# Substitutions in a nanobody against a ThiS family protein

The target is a ThiS family protein from Syntrophorhabdaceae.

Target sequence: MKIKIKTTIAIQGMPSEVALEAGTLRDLLDMLLRGSYFAKEVIDRRTGELVLDGLFQVHLNDLPYLQLPDGMETKLRDGDVVTLSPILIGGG

Starting nanobody, numbered sequentially along the chain: QVQLQESGGGLVQAGGSLRLSCAASGSISSISIMGWYRQAPGKEREFVAGIFSGGGSYYADSVKGRFTISRDNAKNTVYLQMNSLKPEDTAVYYCAVDDPRYGGGGLFGLENANYWGQGTQVTVSS

Predicted complex (target, then binder):
């Protein structure tokens, strides 16, 4: 299946589309973020868990992931759109 | 520490099927990537297939449509169902795990996997 990736701010090295057979939103985030320069911030090295609160807003088909009944365990479908929005911290 | 033990290799005629298994012992994080590489004599090790904890899977182009990777998280075991085997699939197949708690990394998982099995021989006769 093909998953479209959108970002609200350009992120270097982020693909616009990935192919993944079956899987969850968590699998996709793991694929995108594990090797990124964000890895230190989003992966708790003690537990191996993704920790996105305060760092990224994540939407699946325009719904925040926290509003999904299964959260990050939501199964993806062909053509799903995942939007990553880094949270801007500062003078704003 | 994680130890990996492969099984299921052997000799098969072209067009046949094999199922590889790899059991991991020890603690593996919920976001670990498990997968398979292979190395034929005189060639570099190449990626075959990978699978995330939620079942999301990805494949090398050379095996897509013929091989299926799966995992059983309760058993910490990854499987590779290999169908329509070709002589070109002859190689030692290695199980690999990338667990971020133990310093694994690299883009898209298994490029620098931090745990490897000893390998299992698959031989496909024409």
């Amino acid at each position: 299946m093909k998953i479209k990736i959108k970002t609200t701010i350009a992120i270097q090295g982020m693909p616009s589309e990935v192919a993944l057979e079956a899987g969850t939103l968590r699998d996709l985030l793991d694929m995108l973020l594990r090797g990124s320069y964000f890895a230190k911030e989003v992966i708790d090295r003690r537990t191996g868990e993704l920790v996105l609160d305060g760092l990224f807003q994540v939407h699946l088909n325009d719904l925040p992931y926290l509003q999904l009944p299964d959260g990050m365990e939501t199964k993806l479908r062909d053509g799903d759109v995942v939007t990553l929005s880094p949270i801007l911290i500062g003078g704003g | 520490q994680v130890q990996l033990q492969e099984s299921g290799g052997g000799l098969v005629q072209a067009g046949g099927s094999l199922r590889l298994s790899c059991a991991a012992s020890g603690s593996i994080s919920s976001i670990s990537i498990m997968g398979w590489y292979r190395q034929a004599p005189g060639k570099e090790r190449e990626f075959v297939a990978g699978i995330f904890s939620g079942g999301g899977s990805y494949y090398a182009d050379s095996v897509k449509g013929r091989f299926t990777i799966s995992r059983d998280n309760a058993k910490n075991t990854v499987y590779l169902q290999m169908n329509s085997l070709k002589p070109e699939d002859t190689a030692v197949y290695y199980c690999a795990v990338d667990d971020p708690r133990y310093g694994g990394g690299g883009l898209f998982g298994l490029e620098n996997a931090n745990y490897w099995g000893q390998g299992t021989q698959v031989t496909v006769s024409s």

All structures here are computed, and every effect on binding is inferred from those models rather than measured.

## R to Y at position 101, G to D at position 103

Both substitutions lie in the binder's CDR3, where R101 rests along target residues R45 to G48 and G103 grazes R45. The predicted effect on binding is unfavorable. The mutant finds no reliable pose, so neither substitution can be singled out, and the starting design remains the current lead.

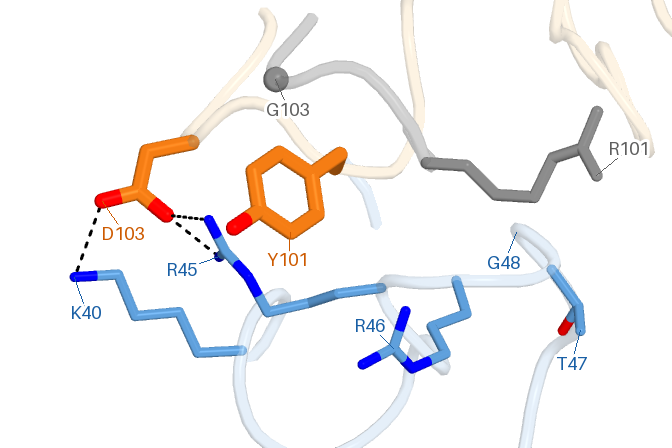
R to Y at position 101 and G to D at position 103 near target K40 and R45 to G48, with old side chains gray, new ones orange and target residues blue. Only one of the repeated predictions is pictured each time, with dashes for its possible hydrogen bonds; the text counts only contacts that most of the models share.

## S to N at position 32, G to Y at position 54

In CDR1, S32 only brushes target R34, while in CDR2 the G54 backbone hydrogen-bonds to target D27. This mutant is predicted to grip far less firmly than the current lead. It has no convincing placement; tyrosine may crowd the turn, but its effect is not isolated.

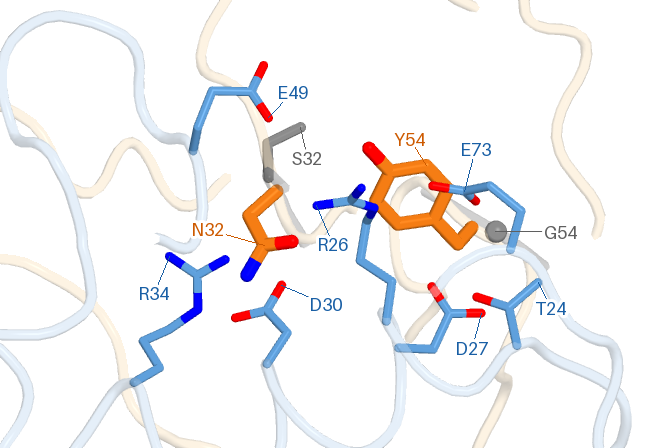
G to Y at position 54 and S to N at position 32, overlaid on the earlier pose near target D27 and R34.

## I to N at position 31, R to Y at position 101

I31 in CDR1 touches target I43 and G48 and hydrogen-bonds through its backbone to R34; R101 lies along target R45 to G48. In the model, the pair hinders binding. N31 keeps the backbone bond and adds one to the target's G48 backbone but loses I43, while Y101 reaches only R45. Either loss of contact could be responsible.

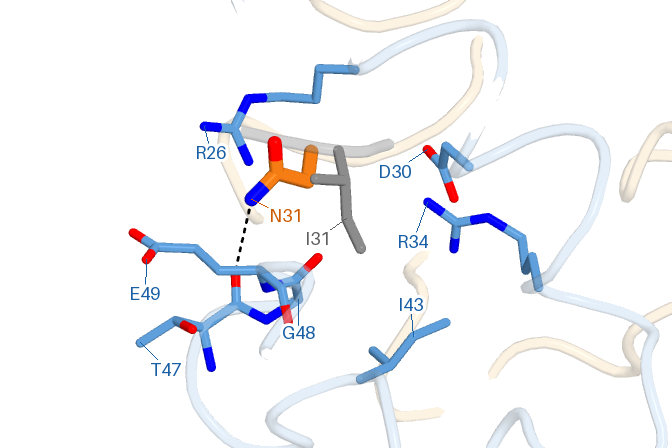
I to N at position 31, beside target R34, I43 and G48.

## G to N at position 54

Here the glycine whose backbone bonds to target D27 is replaced on its own. Predicted affinity goes down. The nanobody adopts a different pose, with N54 against target M31 and its D27 bond gone. The turn probably depends on glycine's small size or backbone freedom.

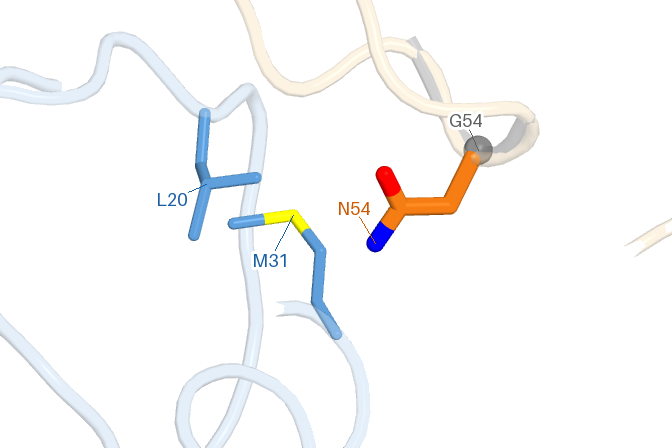
G to N at position 54 near target L20 and M31, with the old binder overlaid on the new pose.

## I to A at position 31

This substitution trims the side chain that touches target I43 and G48. The computed effect on binding is favorable, and the mutant becomes the current lead.

A31 loses I43 but keeps G48 and the backbone bond to R34. Binder S29 gains a hydrogen bond to the target's T47 backbone, and binder Y58 and P100 now meet M31 and G48 respectively, although S57 gives up a bond to the target's E21 backbone. A smaller side chain plausibly lets the loops settle more comfortably.

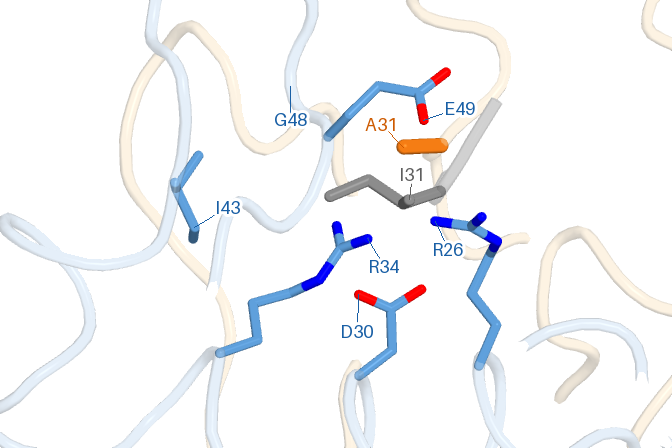
I to A at position 31, beside target R34, I43 and G48.

## G to M at position 55

G55, next in the CDR2 turn, also hydrogen-bonds to target D27 through its backbone. The mutant's modelled grip is much weaker than the current lead's. The pose changes, and M55 merely skims target A19 and L20. This position, too, seems unable to take a side chain and still hold D27.

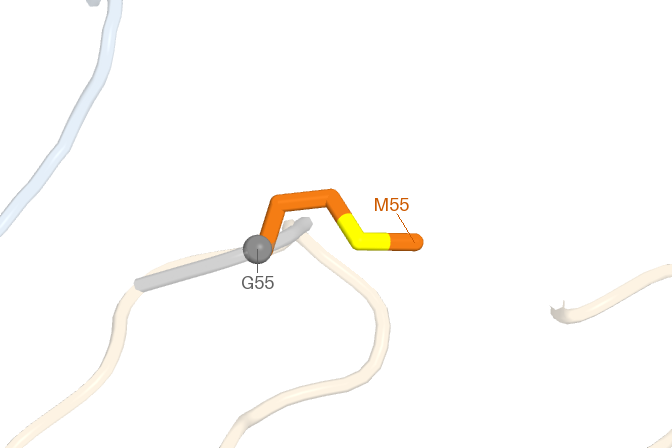
G to M at position 55, with the old binder overlaid on the new pose and no target residue close enough to draw.

## G to N at position 103

G103 makes only glancing contact with target R45. The substitution is predicted to be binding-neutral and is not carried forward. N103 forms a backbone hydrogen bond to R45 while binder P100 loses target I43, changes that may cancel.

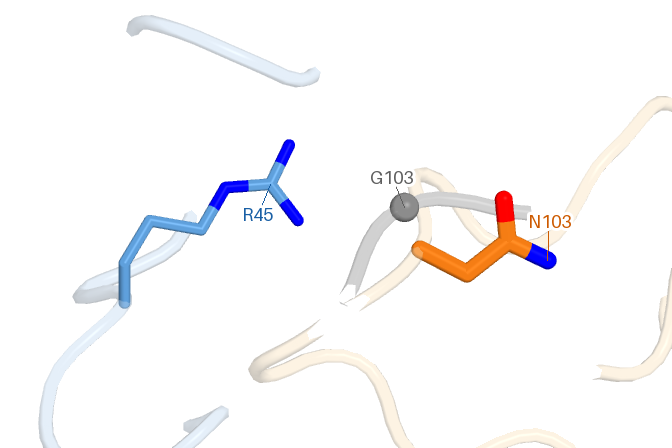
G to N at position 103, beside target R45.

## Y to E at position 59

The ring of Y59 in CDR2 lies against target E21. Under this substitution, expected affinity falls sharply. No dependable pose emerges. Glutamate removes the aromatic surface and would put a negative charge beside another, both likely costs.

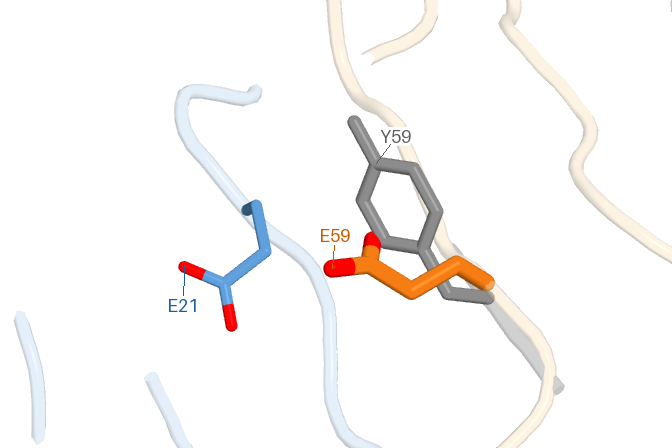
Y to E at position 59, overlaid on the earlier pose beside target E21.

## Y to R at position 58

The neighboring tyrosine, Y58, leans on target M31. The predicted effect is essentially nil, and the current lead stands. R58 also touches M31, suggesting that arginine's long aliphatic stem can stand in for the ring.

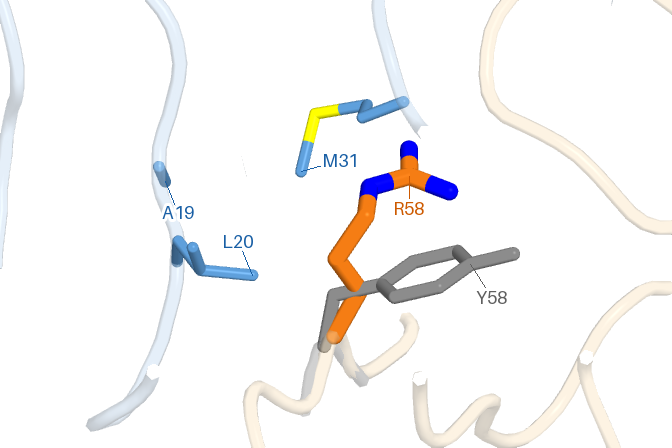
Y to R at position 58, near target A19, L20 and M31.

## L to M at position 107

L107 in CDR3 contacts target P15 and L32. The mutant is computed to grip about as firmly as the current lead, which keeps its leucine. M107 touches target G13 instead, apparently trading one modest contact for another.

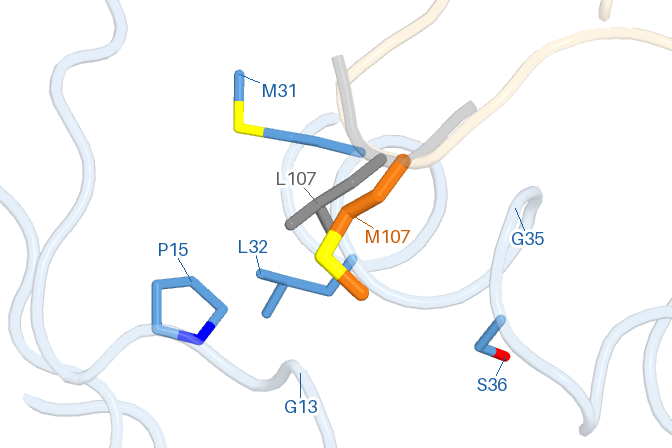
L to M at position 107, near target G13, P15 and L32.

## G to R at position 103, G to E at position 106

Both CDR3 glycines sit at the fringe of the interface, G103 near target R45 and G106 near M31 and G35. Together the substitutions are predicted to help binding, and this mutant becomes the current lead.

The pose shifts. E106 lies against target A39 and K40 and forms a salt bridge with K40, while R103 has no consistent partner. The binder's G105 backbone now bonds to target R34, and S57 recovers its bond to the E21 backbone. A31 exchanges its hydrogen bond to R34 for packing, binder I33 leaves R34, and S29 releases target T47. The salt bridge is an attractive explanation, but neither substitution is tested alone.

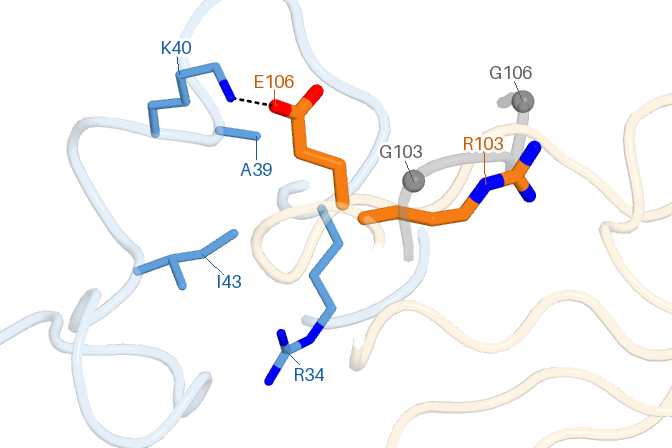
G to E at position 106 and G to R at position 103 near target R34, A39 and K40, with the old binder overlaid on the new pose.

## G to V at position 54, G to A at position 105

These glycines make backbone hydrogen bonds, G54 to target D27 and G105 to target R34. Modelled affinity drops steeply. The mutant has no trustworthy pose. Branched valine would suit a glycine turn poorly, though the alanine's share is unknown.

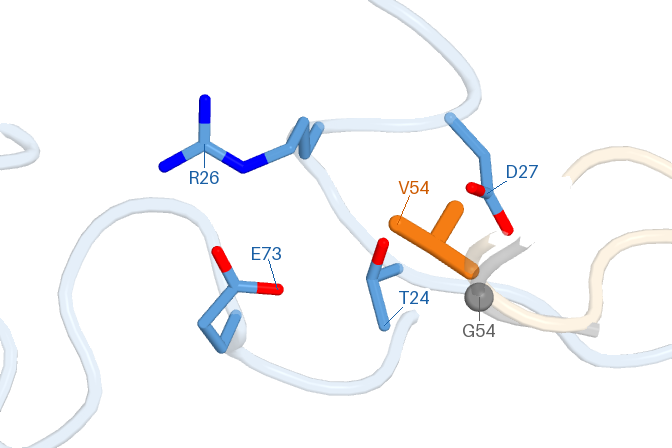
G to V at position 54, overlaid on the earlier pose near target T24, R26 and D27.

## G to R at position 54

A long, positive side chain replaces the glycine bonded to target D27. The predicted effect is strongly unfavorable.

R54 keeps that backbone bond, touches target T24, R26 and D27, and forms a salt bridge with E73, but it also brings its charge close to R26. Repulsion may contribute, yet neutral asparagine also fares poorly here, so the common cause is more likely the loss of glycine itself.

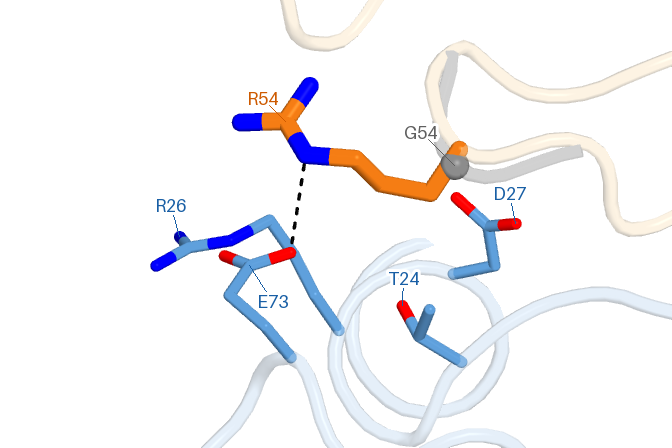
G to R at position 54, among target T24, R26, D27 and E73.

## G to N at positions 54 and 55

Both glycines hold target D27 through their backbones. The double mutant is expected to grip far less firmly than the current lead. It docks differently, with N54 on target M31 and N55 just reaching A19. Even asparagine, often comfortable in turns, seems unable to preserve the hold on D27.

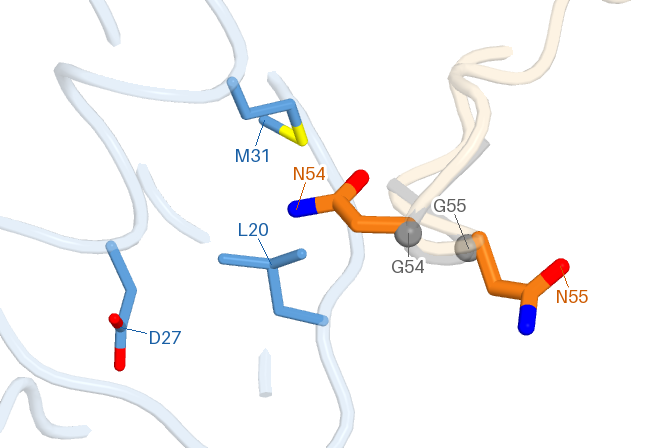
G to N at positions 54 and 55 near target L20, D27 and M31, with the old binder overlaid on the new pose.

## G to Y at position 54, G to A at position 55

The same glycines facing target D27 now take a large and a small side chain. The pair severely hinders predicted binding. No credible pose results, consistent with a crowded turn, although alanine's own effect cannot be separated.

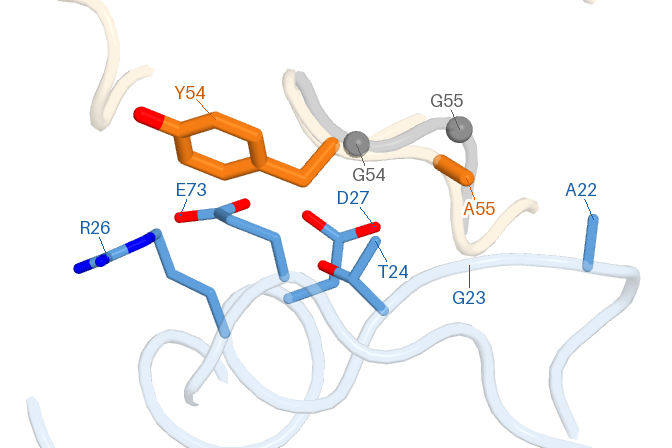
G to Y at position 54 and G to A at position 55, overlaid on the earlier pose near target T24, R26 and D27.

## E to Q at position 106, L to V at position 107

In the current lead, E106 touches target A39 and pairs with K40, while L107 rests on target D30 and R34 and bonds to R34 backbone to backbone. Computed affinity goes down.

Neither Q106 nor V107 keeps a stable contact, and the pose shifts. Binder S29 and A31 regain their earlier hydrogen bonds, while S57 loses a bond to target E21 and Y59 slips off it. Removing the charge and shortening the leucine could each loosen CDR3.

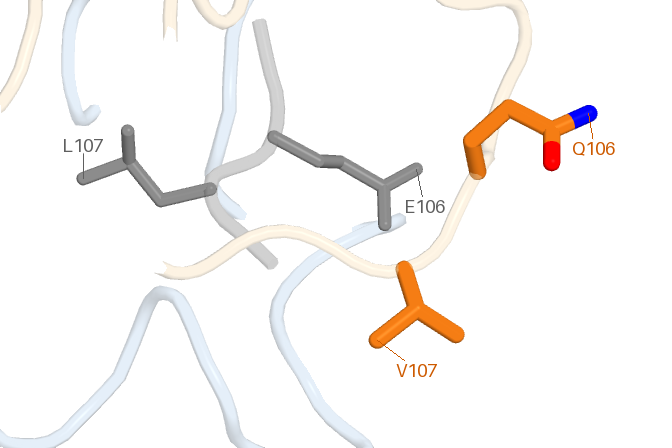
E to Q at position 106 and L to V at position 107, with the old binder overlaid on the new pose and no target residue close enough to draw.

## G to R at position 56, G to D at position 105

The G56 backbone hydrogen-bonds to target D27, and that of G105 to target R34. The modelled effect on binding is highly unfavorable. The mutant cannot be placed reliably. Although each new charge is opposite to its target neighbor's, either side chain could disrupt the close backbone approach.

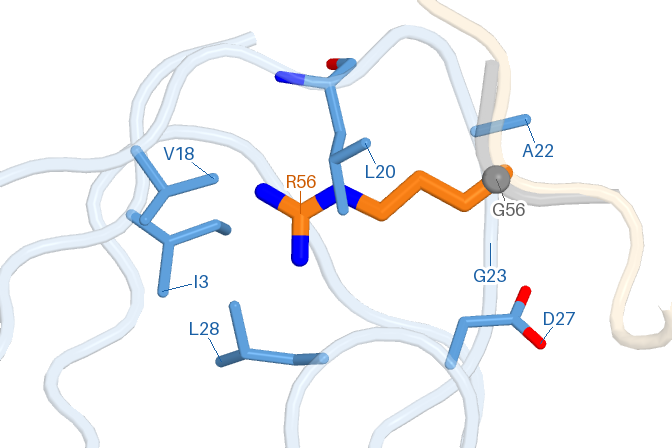
G to R at position 56, overlaid on the earlier pose near target L20, A22, G23 and D27.

## G to R at positions 54 and 55

Arginines replace both of these backbone partners of target D27. The predicted grip is far weaker than the current lead's. No well-defined pose appears, suggesting that positive charge near the aspartate cannot make up for the glycines.

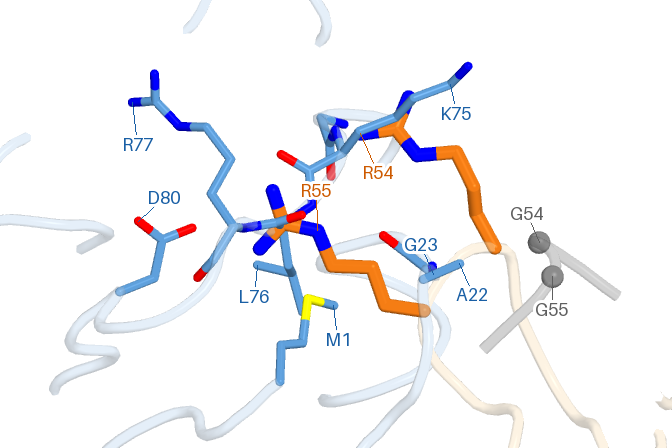
G to R at positions 54 and 55, overlaid on the earlier pose near target A22, G23 and T74 to R77.

## What the predictions favor

The best design carries I to A at position 31, G to R at position 103 and G to E at position 106. It is predicted to bind far better than the starting nanobody, with moderate confidence in the modelled interface.

Final sequence: QVQLQESGGGLVQAGGSLRLSCAASGSISSASIMGWYRQAPGKEREFVAGIFSGGGSYYADSVKGRFTISRDNAKNTVYLQMNSLKPEDTAVYYCAVDDPRYRGGELFGLENANYWGQGTQVTVSS

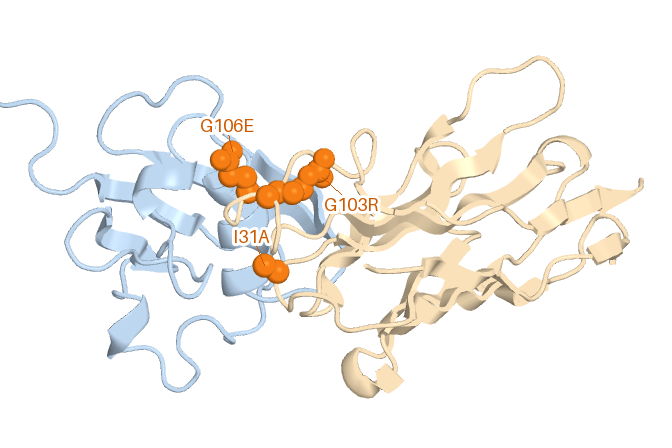
The final complex, with the target pale blue, the binder pale orange and side chains that differ from the start as orange spheres.

The predictions favor a binder that holds target D27 with the backbone of G54, G55 and G56. Glycine is preferred at positions 54 and 55, and probably at 56, which changes only as part of a pair. Nearby, binder F52, never varied, covers target D27, D30 and M31, while S57 hydrogen-bonds to E21 and the Y59 ring lies against it.

At target R34, the models favor a small A31 and the backbone bonds of G105 and L107, with an acidic residue at position 106 reaching target K40. R103 has no clear contact role, and position 58 accepts arginine as well as tyrosine. The things to avoid are side chains in the CDR2 glycine turn, even ones that add a salt bridge, an acid at position 59, and giving up the charge at 106 together with the leucine at 107.